Side-chain swaps in a minibinder against a Poribacteria DUF433 protein

The starting design is a 92-residue minibinder that rests two helices and several loops against its target, a DUF433 domain-containing protein from a Poribacteria bacterium. All structures and effects described here are predictions from a structural model, unverified by measurement.

Target sequence: MDVQDYFEFIDETSIRIKGHRIYVDEVLEEHLQGKEPEEILRCFPRLPLEKIYATRLYYEANKTEVEAYLARVREEKRKSEKEWQRNLP

Starting design: GDDEKIRRVAELLKKIIKEMKKEGEDVGGLEAELDEENGRSVLSVKYETESEEEPHEEKASSVKELHELLKKLFKVSRELQKFMPQLLKAIN

The two are predicted to dock like this:
């Protein structure tokens, strides 16, 4: 089994954990804050511990690619916030 | 008025959800219905969250409530967020 089999690669800013509405960047942002898997589980109670570890393994094995993904997600969030602010009543 | 904008958003949102389902996307139980309450159009939306076992439900019967509802939906559905310009345009 390849660790990539845990994920749906939807597009350049959306890698989602199969079976859940949780994206790889959401788990990794908690990990990068220094949280251990058990602490991350409390943030996402329905996410099996196995998938949290799979997400960490995916990151460690593919740091360059995953860090590029995180940068794209952060930029997309910044652009979306600007668009939202521009369209407020 | 607000009723017209609520109907436009409701119809557009329903079309988007239908297309996402046809493409095989996991919509997280996302459903949208247009209802009428006290003579006013009401958009009702249900969706699943990772923290709750029962679907969450939100309603909007004004433009302000539409903005708040859409903001919540965009937080739970990254796929739906890609349609944000179209949905916001339907309010304006």
């Amino acid at each position: 089994m390849d660790v990539q089999d845990y994920f749906e690669f939807i597009d350049e800013t959306s890698i989602r954990i199969k079976g859940h509405r949780i994206y790889v960047d959401e788990v990794l942002e908690e990990h990068l804050q220094g949280k251990e898997p058990e602490e991350i589980l409390r943030c996402f109670p329905r996410l099996p511990l196995e998938k949290i570890y799979a997400t960490r393994l995916y990151y460690e094995a593919n740091k360059t690619e995953v860090e590029a993904y995180l940068a794209r997600v952060r930029e997309e969030k910044r652009k979306s916030e600007k668009e939202w602010q521009r369209n407020l009543p | 008025g607000d009723d017209e904008k609520i109907r436009r958003v409701a119809e557009l949102l329903k079309k988007i959800i239908k297309e996402m389902k046809k493409e095989g996307e996991d919509v997280g139980g996302l459903e949208a219905e247009l209802d009428e309450e006290n003579g006013r159009s009401v958009l009702s939306v249900k969706y699943e969250t990772e923290s709750e076992e029962e679907p969450h439900e939100e309603k909007a019967s004004s433009v302000k409530e539409l903005h708040e509802l859409l903001k919540k939906l965009f937080k739970v559905s990254r796929e739906l967020q890609k349609f944000m310009p179209q949905l916001l345009k339907a309010i304006n």

The binder's second and third helices gather around target Trp84. The third also reaches a polar patch that includes target Arg16, Tyr23 and Asp25, while binder loops hydrogen-bond to target Arg21 and Arg46. Every swap is made in the binder, on the baseline: the best design so far, initially this one.

1. Do R78A and L88D, both in the third helix, make the binder stick better? Result: No, predicted binding is far worse, and no reliable pose emerges. Binder Arg78 offers a salt bridge to target Asp25 and a hydrogen bond to the Thr13 backbone, which alanine cannot supply. Aspartate puts a charge where binder Leu88 lies against target Trp84 and Asn87. Either change could be responsible.

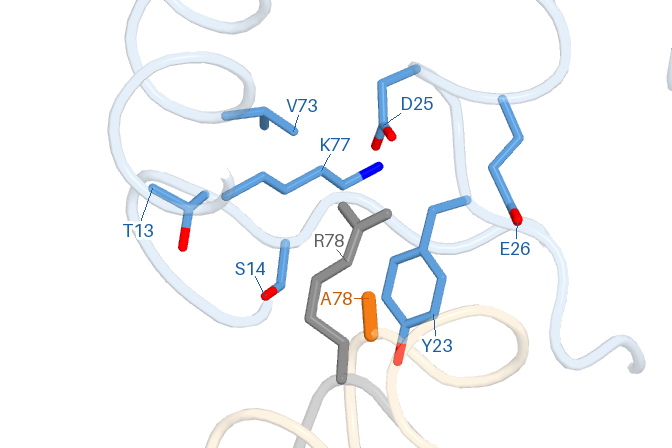
Close-up of R78A with target Thr13, Tyr23 and Asp25, showing the old side chain in gray, the new one in orange and target residues in blue. The close-ups each come from a single predicted structure, whose polar contacts are dashed; only those that persist from model to model count as bonds in the text.

2. Does pairing S77R with R78Q make this a weaker binder? Result: Yes, it is predicted to be much weaker. The model cannot place it with confidence. Binder Ser77, in a loop, only grazes target Arg21, and glutamine at 78 lacks the charge to pair with target Asp25. An arginine one position earlier does not appear to substitute, though it may do harm of its own.

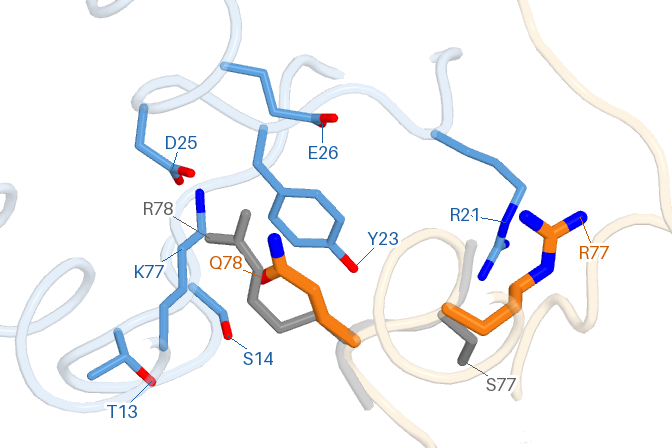
Close-up of R78Q and S77R with target Arg21, Tyr23 and Asp25.

3. If the loop swap T49S is the only difference from the baseline, does binding stay the same? Result: Yes, it is expected to stay about level. Binder position 49 loses its backbone hydrogen bond to target Arg46, but binder Glu53 gains one, which may compensate. The swap is not kept.

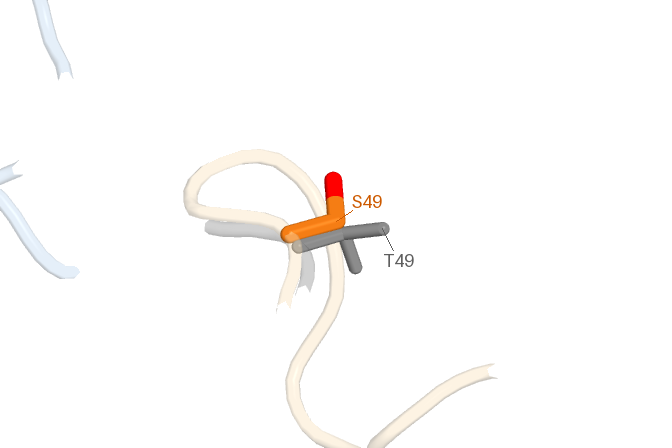
Close-up of T49S, with no target residue near enough to be drawn.

4. Is it true that R78H and M84H, in the third helix, impair recognition? Result: True, modelled recognition suffers badly. No convincing pose remains. Histidine is shorter than arginine and mostly neutral, so probably a poor partner for target Asp25. It is also more polar than binder Met84, which nestles against target Ser80, Glu83 and Trp84. The two effects cannot be separated.

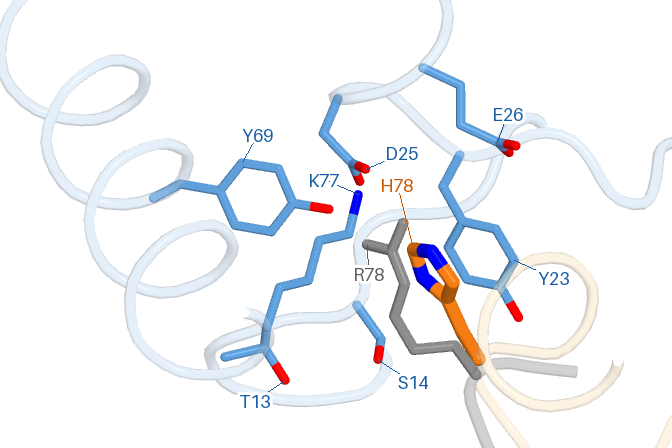
Close-up of R78H with target Thr13, Tyr23 and Asp25.

5. Does S77N, just before the third helix, help the binder stick? Result: No, predicted binding stays roughly where it is. Asparagine, like serine, only brushes target Arg21. New contacts from binder His67 to target Leu88 and binder Lys71 to target Glu81 bring no clear benefit, and the baseline stands.

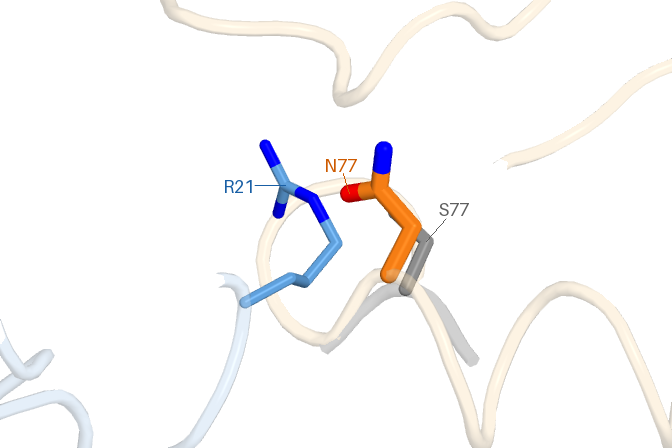
Close-up of S77N with target Arg21.

6. Does M84K alone weaken the binder? Result: Yes, the model predicts a weaker binder. Its placement becomes uncertain. Lysine is long and flexible like methionine, but its charged tip probably suits the packing against target Trp84 less well, even with target Glu83 nearby.

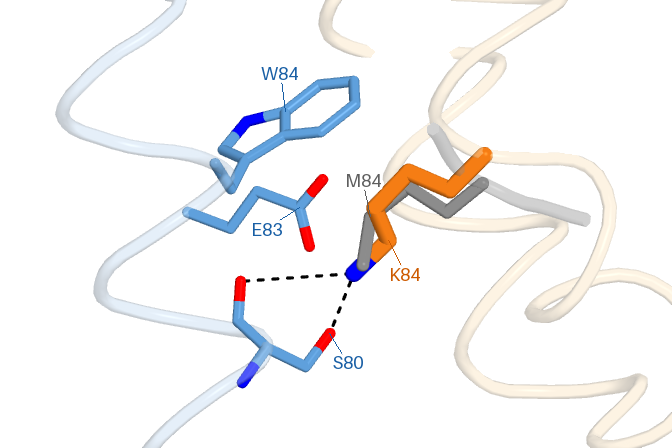
Close-up of M84K with target Ser80, Glu83 and Trp84.

7. With E53L in a loop and H67T in the second helix, does binding stay the same? Result: No, it is predicted to increase, and this design becomes the baseline. Binder Glu53 hardly reaches target Arg46, whereas leucine makes a backbone hydrogen bond to it and rests on target Pro45. Binder Thr67 keeps histidine's contacts with target Trp84 and Pro89 and adds Leu88. Elsewhere, binder Val63 meets target Pro89, and binder Glu25 and Lys71 pair with target Arg16 and Glu81, respectively. Added nonpolar contact plausibly helps, but neither swap can be credited alone.

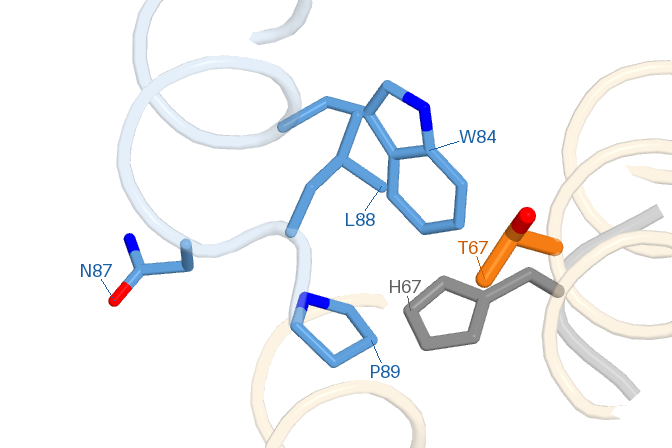
Close-up of H67T with target Trp84, Leu88 and Pro89.

8. Is it true that K71R, in the second helix, impairs recognition? Result: Not true; predicted recognition holds steady. Arginine repeats lysine's salt bridge with target Glu81 and its packing on Trp84. Binder Glu50 gains contact with target His20, while binder Val76 loses its backbone bond to target Arg21. Lysine stays in the baseline.

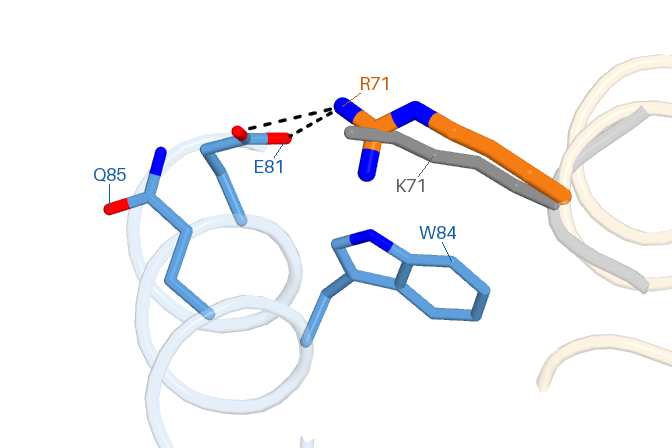
Close-up of K71R with target Glu81 and Trp84.

9. Does K82H, in the third helix, make the binder stick better? Result: No, predicted binding is worse. Binder Lys82 forms a salt bridge with target Asp11, while histidine finds no lasting partner. The bridge from binder Glu25 to target Arg16 also goes, so lost charge pairing may explain the decline.

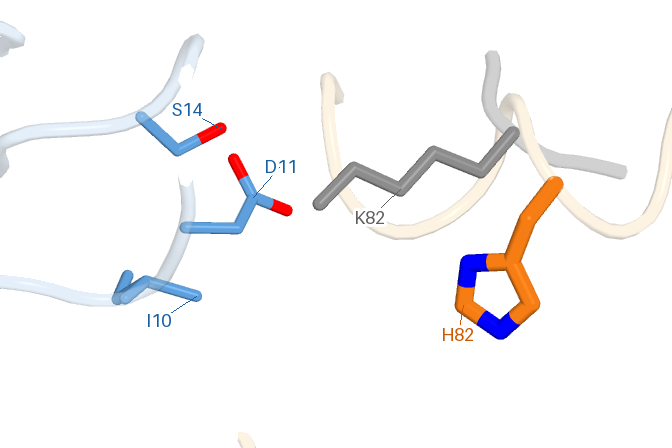
Close-up of K82H with target Ile10, Asp11 and Ser14.

10. Do L53Q and F74Y together make a weaker binder? Result: Yes, a far weaker one in the prediction. There is no dependable pose to inspect. Both swaps add polarity to nonpolar contacts: binder Leu53 against target Pro45, and binder Phe74, in the second helix, against target Trp84. One or both sites may tolerate that poorly.

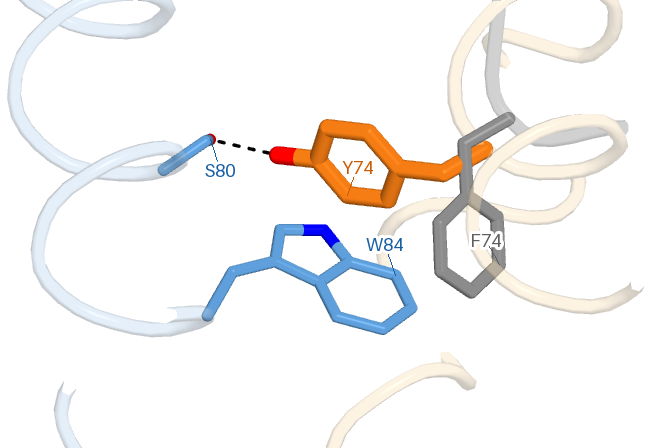
Close-up of F74Y with target Ser80 and Trp84.

11. If the loop swap S51R is the only change, does binding stay the same? Result: No, computed binding increases, giving a new baseline. Serine merely skims target Cys43 and Pro45. Arginine reaches target Glu30 for a salt bridge and lies against Phe44, a likely benefit of combining length with positive charge. Binder Glu50 and Glu79 also gain bridges to target Arg21, and Glu79 packs against target Tyr23, though binder Leu53 loses its backbone bond to target Arg46.

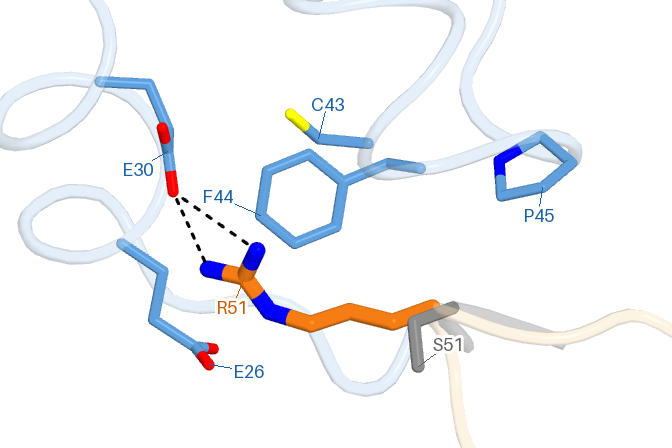
Close-up of S51R with target Glu30, Phe44 and Pro45.

12. Is it true that R51N impairs recognition? Result: True, predicted recognition falls sharply. Short, neutral asparagine gives up the bridge to target Glu30 and scarcely reaches Phe44. Among other shifts, binder Glu50 loses its bridge to target Arg21, and binder Glu52 its backbone bond to target Arg46. The arginine seems to help seat the whole loop.

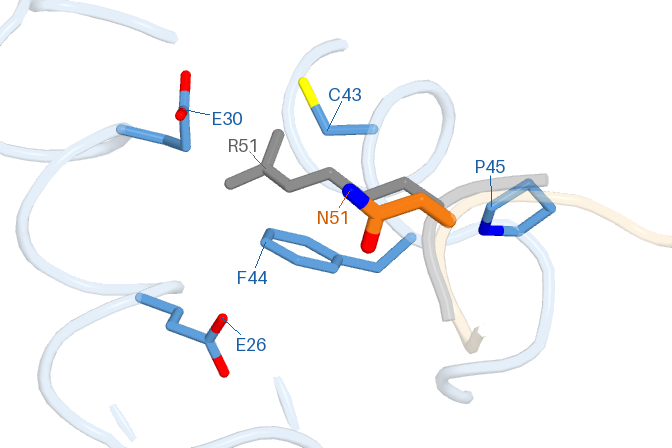
Close-up of R51N with target Glu30, Cys43 and Phe44.

13. Does V76E, at the end of the second helix, improve sticking? Result: No, it makes modelled binding worse. The backbone hydrogen bond from binder position 76 to target Arg21 disappears, and glutamate forms no salt bridge in exchange. Binder Met84 also slips off target Trp84. Design 8 loses the same hydrogen bond without penalty, so that loss is probably not the whole reason.

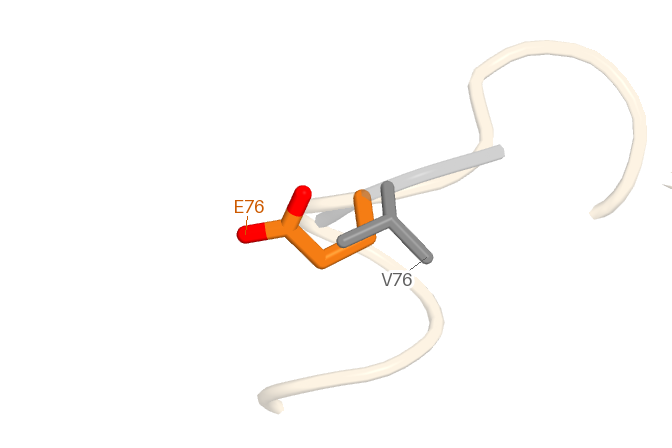
Close-up of V76E, with no target residue close enough to appear.

14. Does the loop swap E52R weaken the binder? Result: Yes, weaker binding is expected. The backbone bond to target Arg46 survives, but binder Glu50 loses its bridge to target Arg21, and binder Glu79 its packing on target Tyr23. New contacts from binder Asp26 and Leu53 do not make up the difference. Reversing a charge near the target's arginines may unsettle the loop.

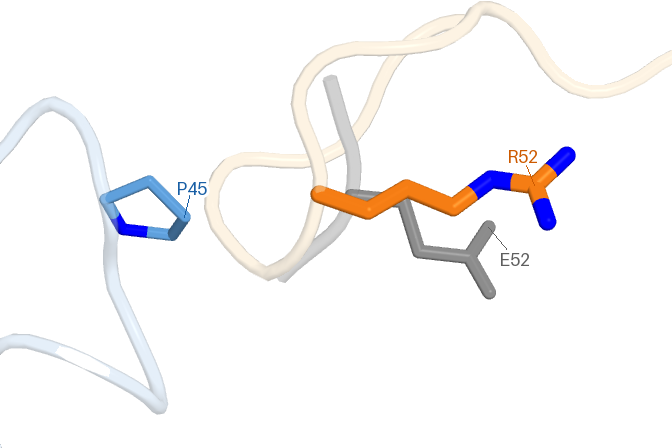
Close-up of E52R with target Pro45.

15. With L53D and K82R, does binding stay the same? Result: No, it is predicted to decrease. Binder Asp53 trades leucine's packing on target Pro45 for a salt bridge with Arg46, and binder Glu50 switches from target Arg21 to Arg46. Binder position 82 has no steady contact in this baseline, nor with arginine. The loop change is the likelier cause, though it is not tested alone.

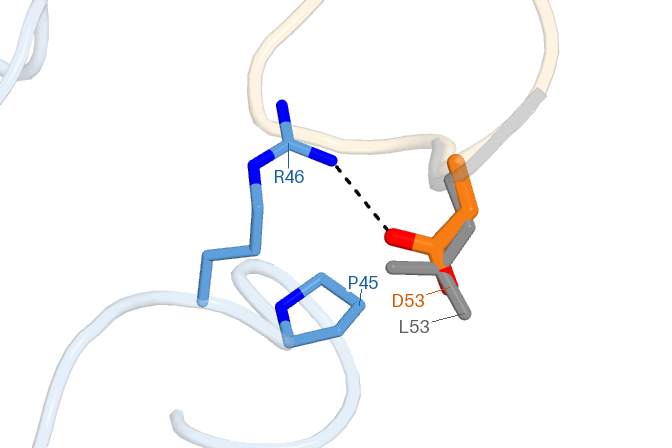
Close-up of L53D with target Pro45 and Arg46.

16. Is it true that T49S impairs recognition on the present baseline? Result: Not true; predicted recognition improves, and the swap is kept. Serine makes the same backbone bond to target Arg46 as threonine, so the contacts do not explain the gain. The swap is neutral in design 3, which suggests that its effect depends on the rest of the binder.

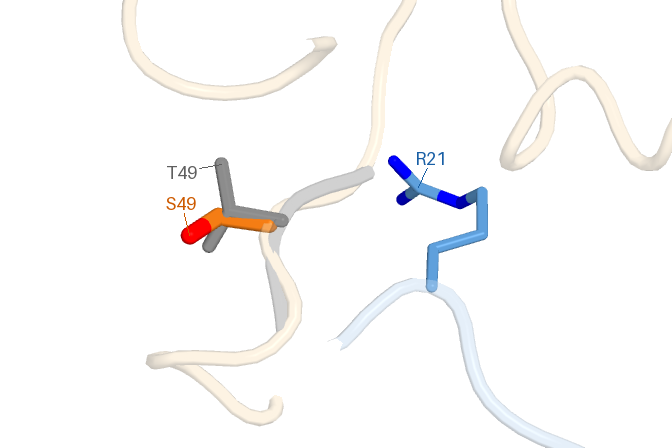
Close-up of T49S with target Arg21.

17. Does R51D make the binder stick better? Result: No, predicted binding is much worse. Aspartate still touches target Phe44 but cannot pair with Glu30 and may repel it. Binder Glu25 and Glu50 lose their bridges to target Arg16 and Arg21, and binder Leu53 moves from target Pro45 to Arg46. Touching Phe44 appears insufficient without the positive charge.

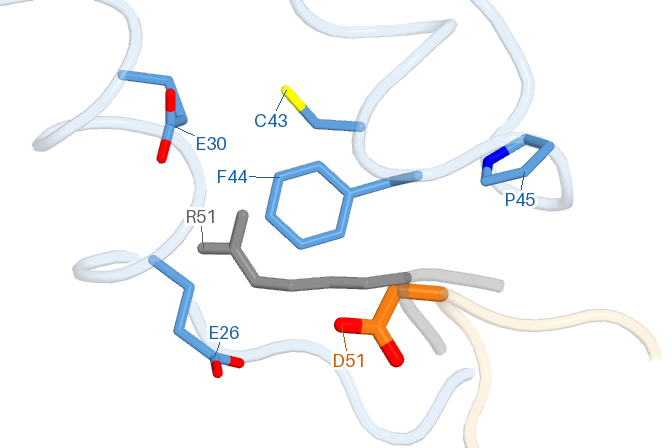
Close-up of R51D with target Glu26, Glu30 and Phe44.

18. Does K71S make a weaker binder? Result: Not weaker; it is predicted to be stronger and becomes the baseline. By this stage binder Lys71 only leans on target Trp84, with no bridge to Glu81. Serine hydrogen-bonds to the tryptophan instead, and binder Ile91 gains contact with it as binder Thr67 loses contact. A small hydroxyl-bearing side chain may let the helices fit around the ring better.

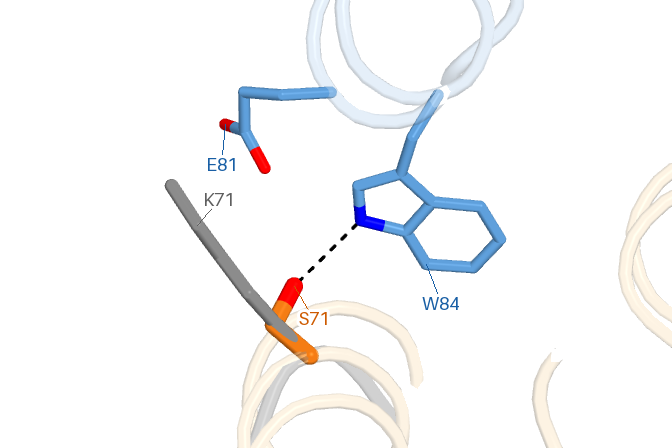
Close-up of K71S with target Glu81 and Trp84.

19. With R78L and L88G in the third helix, does binding stay the same? Result: No, computed binding drops steeply. Binder Leu78 still lies against target Tyr23 and removes a like charge near target Lys77, but forfeits the bonds to Asp25 and Thr13. Binder Gly88 has no side chain to cover target Trp84 and Asn87, and may loosen the helix. Both losses could contribute.

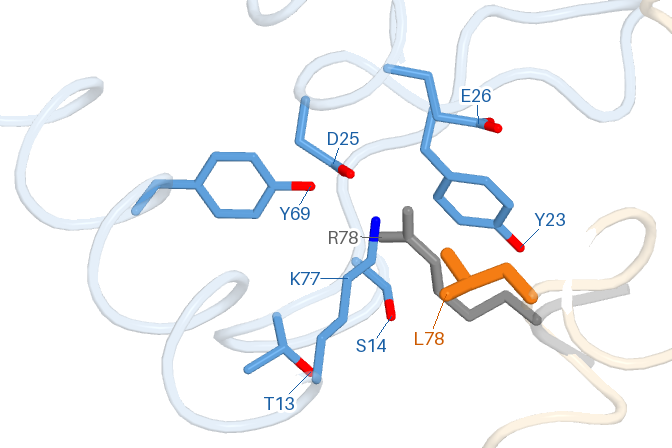
Close-up of R78L with target Tyr23, Asp25 and Lys77.

The best design overall is design 18, carrying T49S, S51R, E53L, H67T and K71S. Its predicted binding is far better than the starting design's, and its interface is modelled with confidence.

Final design: GDDEKIRRVAELLKKIIKEMKKEGEDVGGLEAELDEENGRSVLSVKYESERELEPHEEKASSVKELTELLSKLFKVSRELQKFMPQLLKAIN

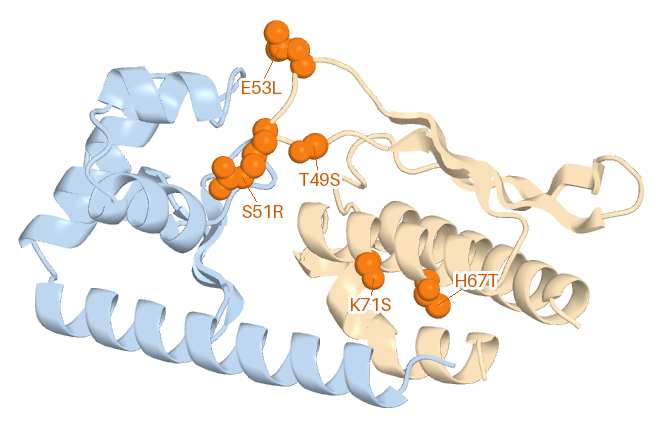
The final complex, with the target in pale blue, the binder in pale orange and side chains that differ from the start as orange spheres.

What does this target want from a binder? Around target Trp84, the predictions favor nonpolar cover from binder Leu70, Phe74, Met84, Leu88 and Ile91, with a small hydrogen-bonding serine at 71. Binder Val63 and Thr67 extend that cover to target Pro89 and Leu88. At the polar patch, they favor binder Arg78 facing target Asp25, and binder Glu25 and Glu79 facing target Arg16. Every design lacking Arg78 fares far worse, although each also carries a second swap.

In the binder's loop, the predictions favor a long, positive side chain at 51 for target Glu30 and Phe44, glutamate at 50 for target Arg21, and probably leucine at 53 for target Pro45. Ser49 and Glu52 hold target Arg46 through backbone bonds. The model disfavors asparagine or aspartate at binder position 51, arginine at 52, glutamate at 76, histidine at 82 and lysine at 84. Trading nonpolar packing for polar groups also looks risky, even when a new salt bridge forms.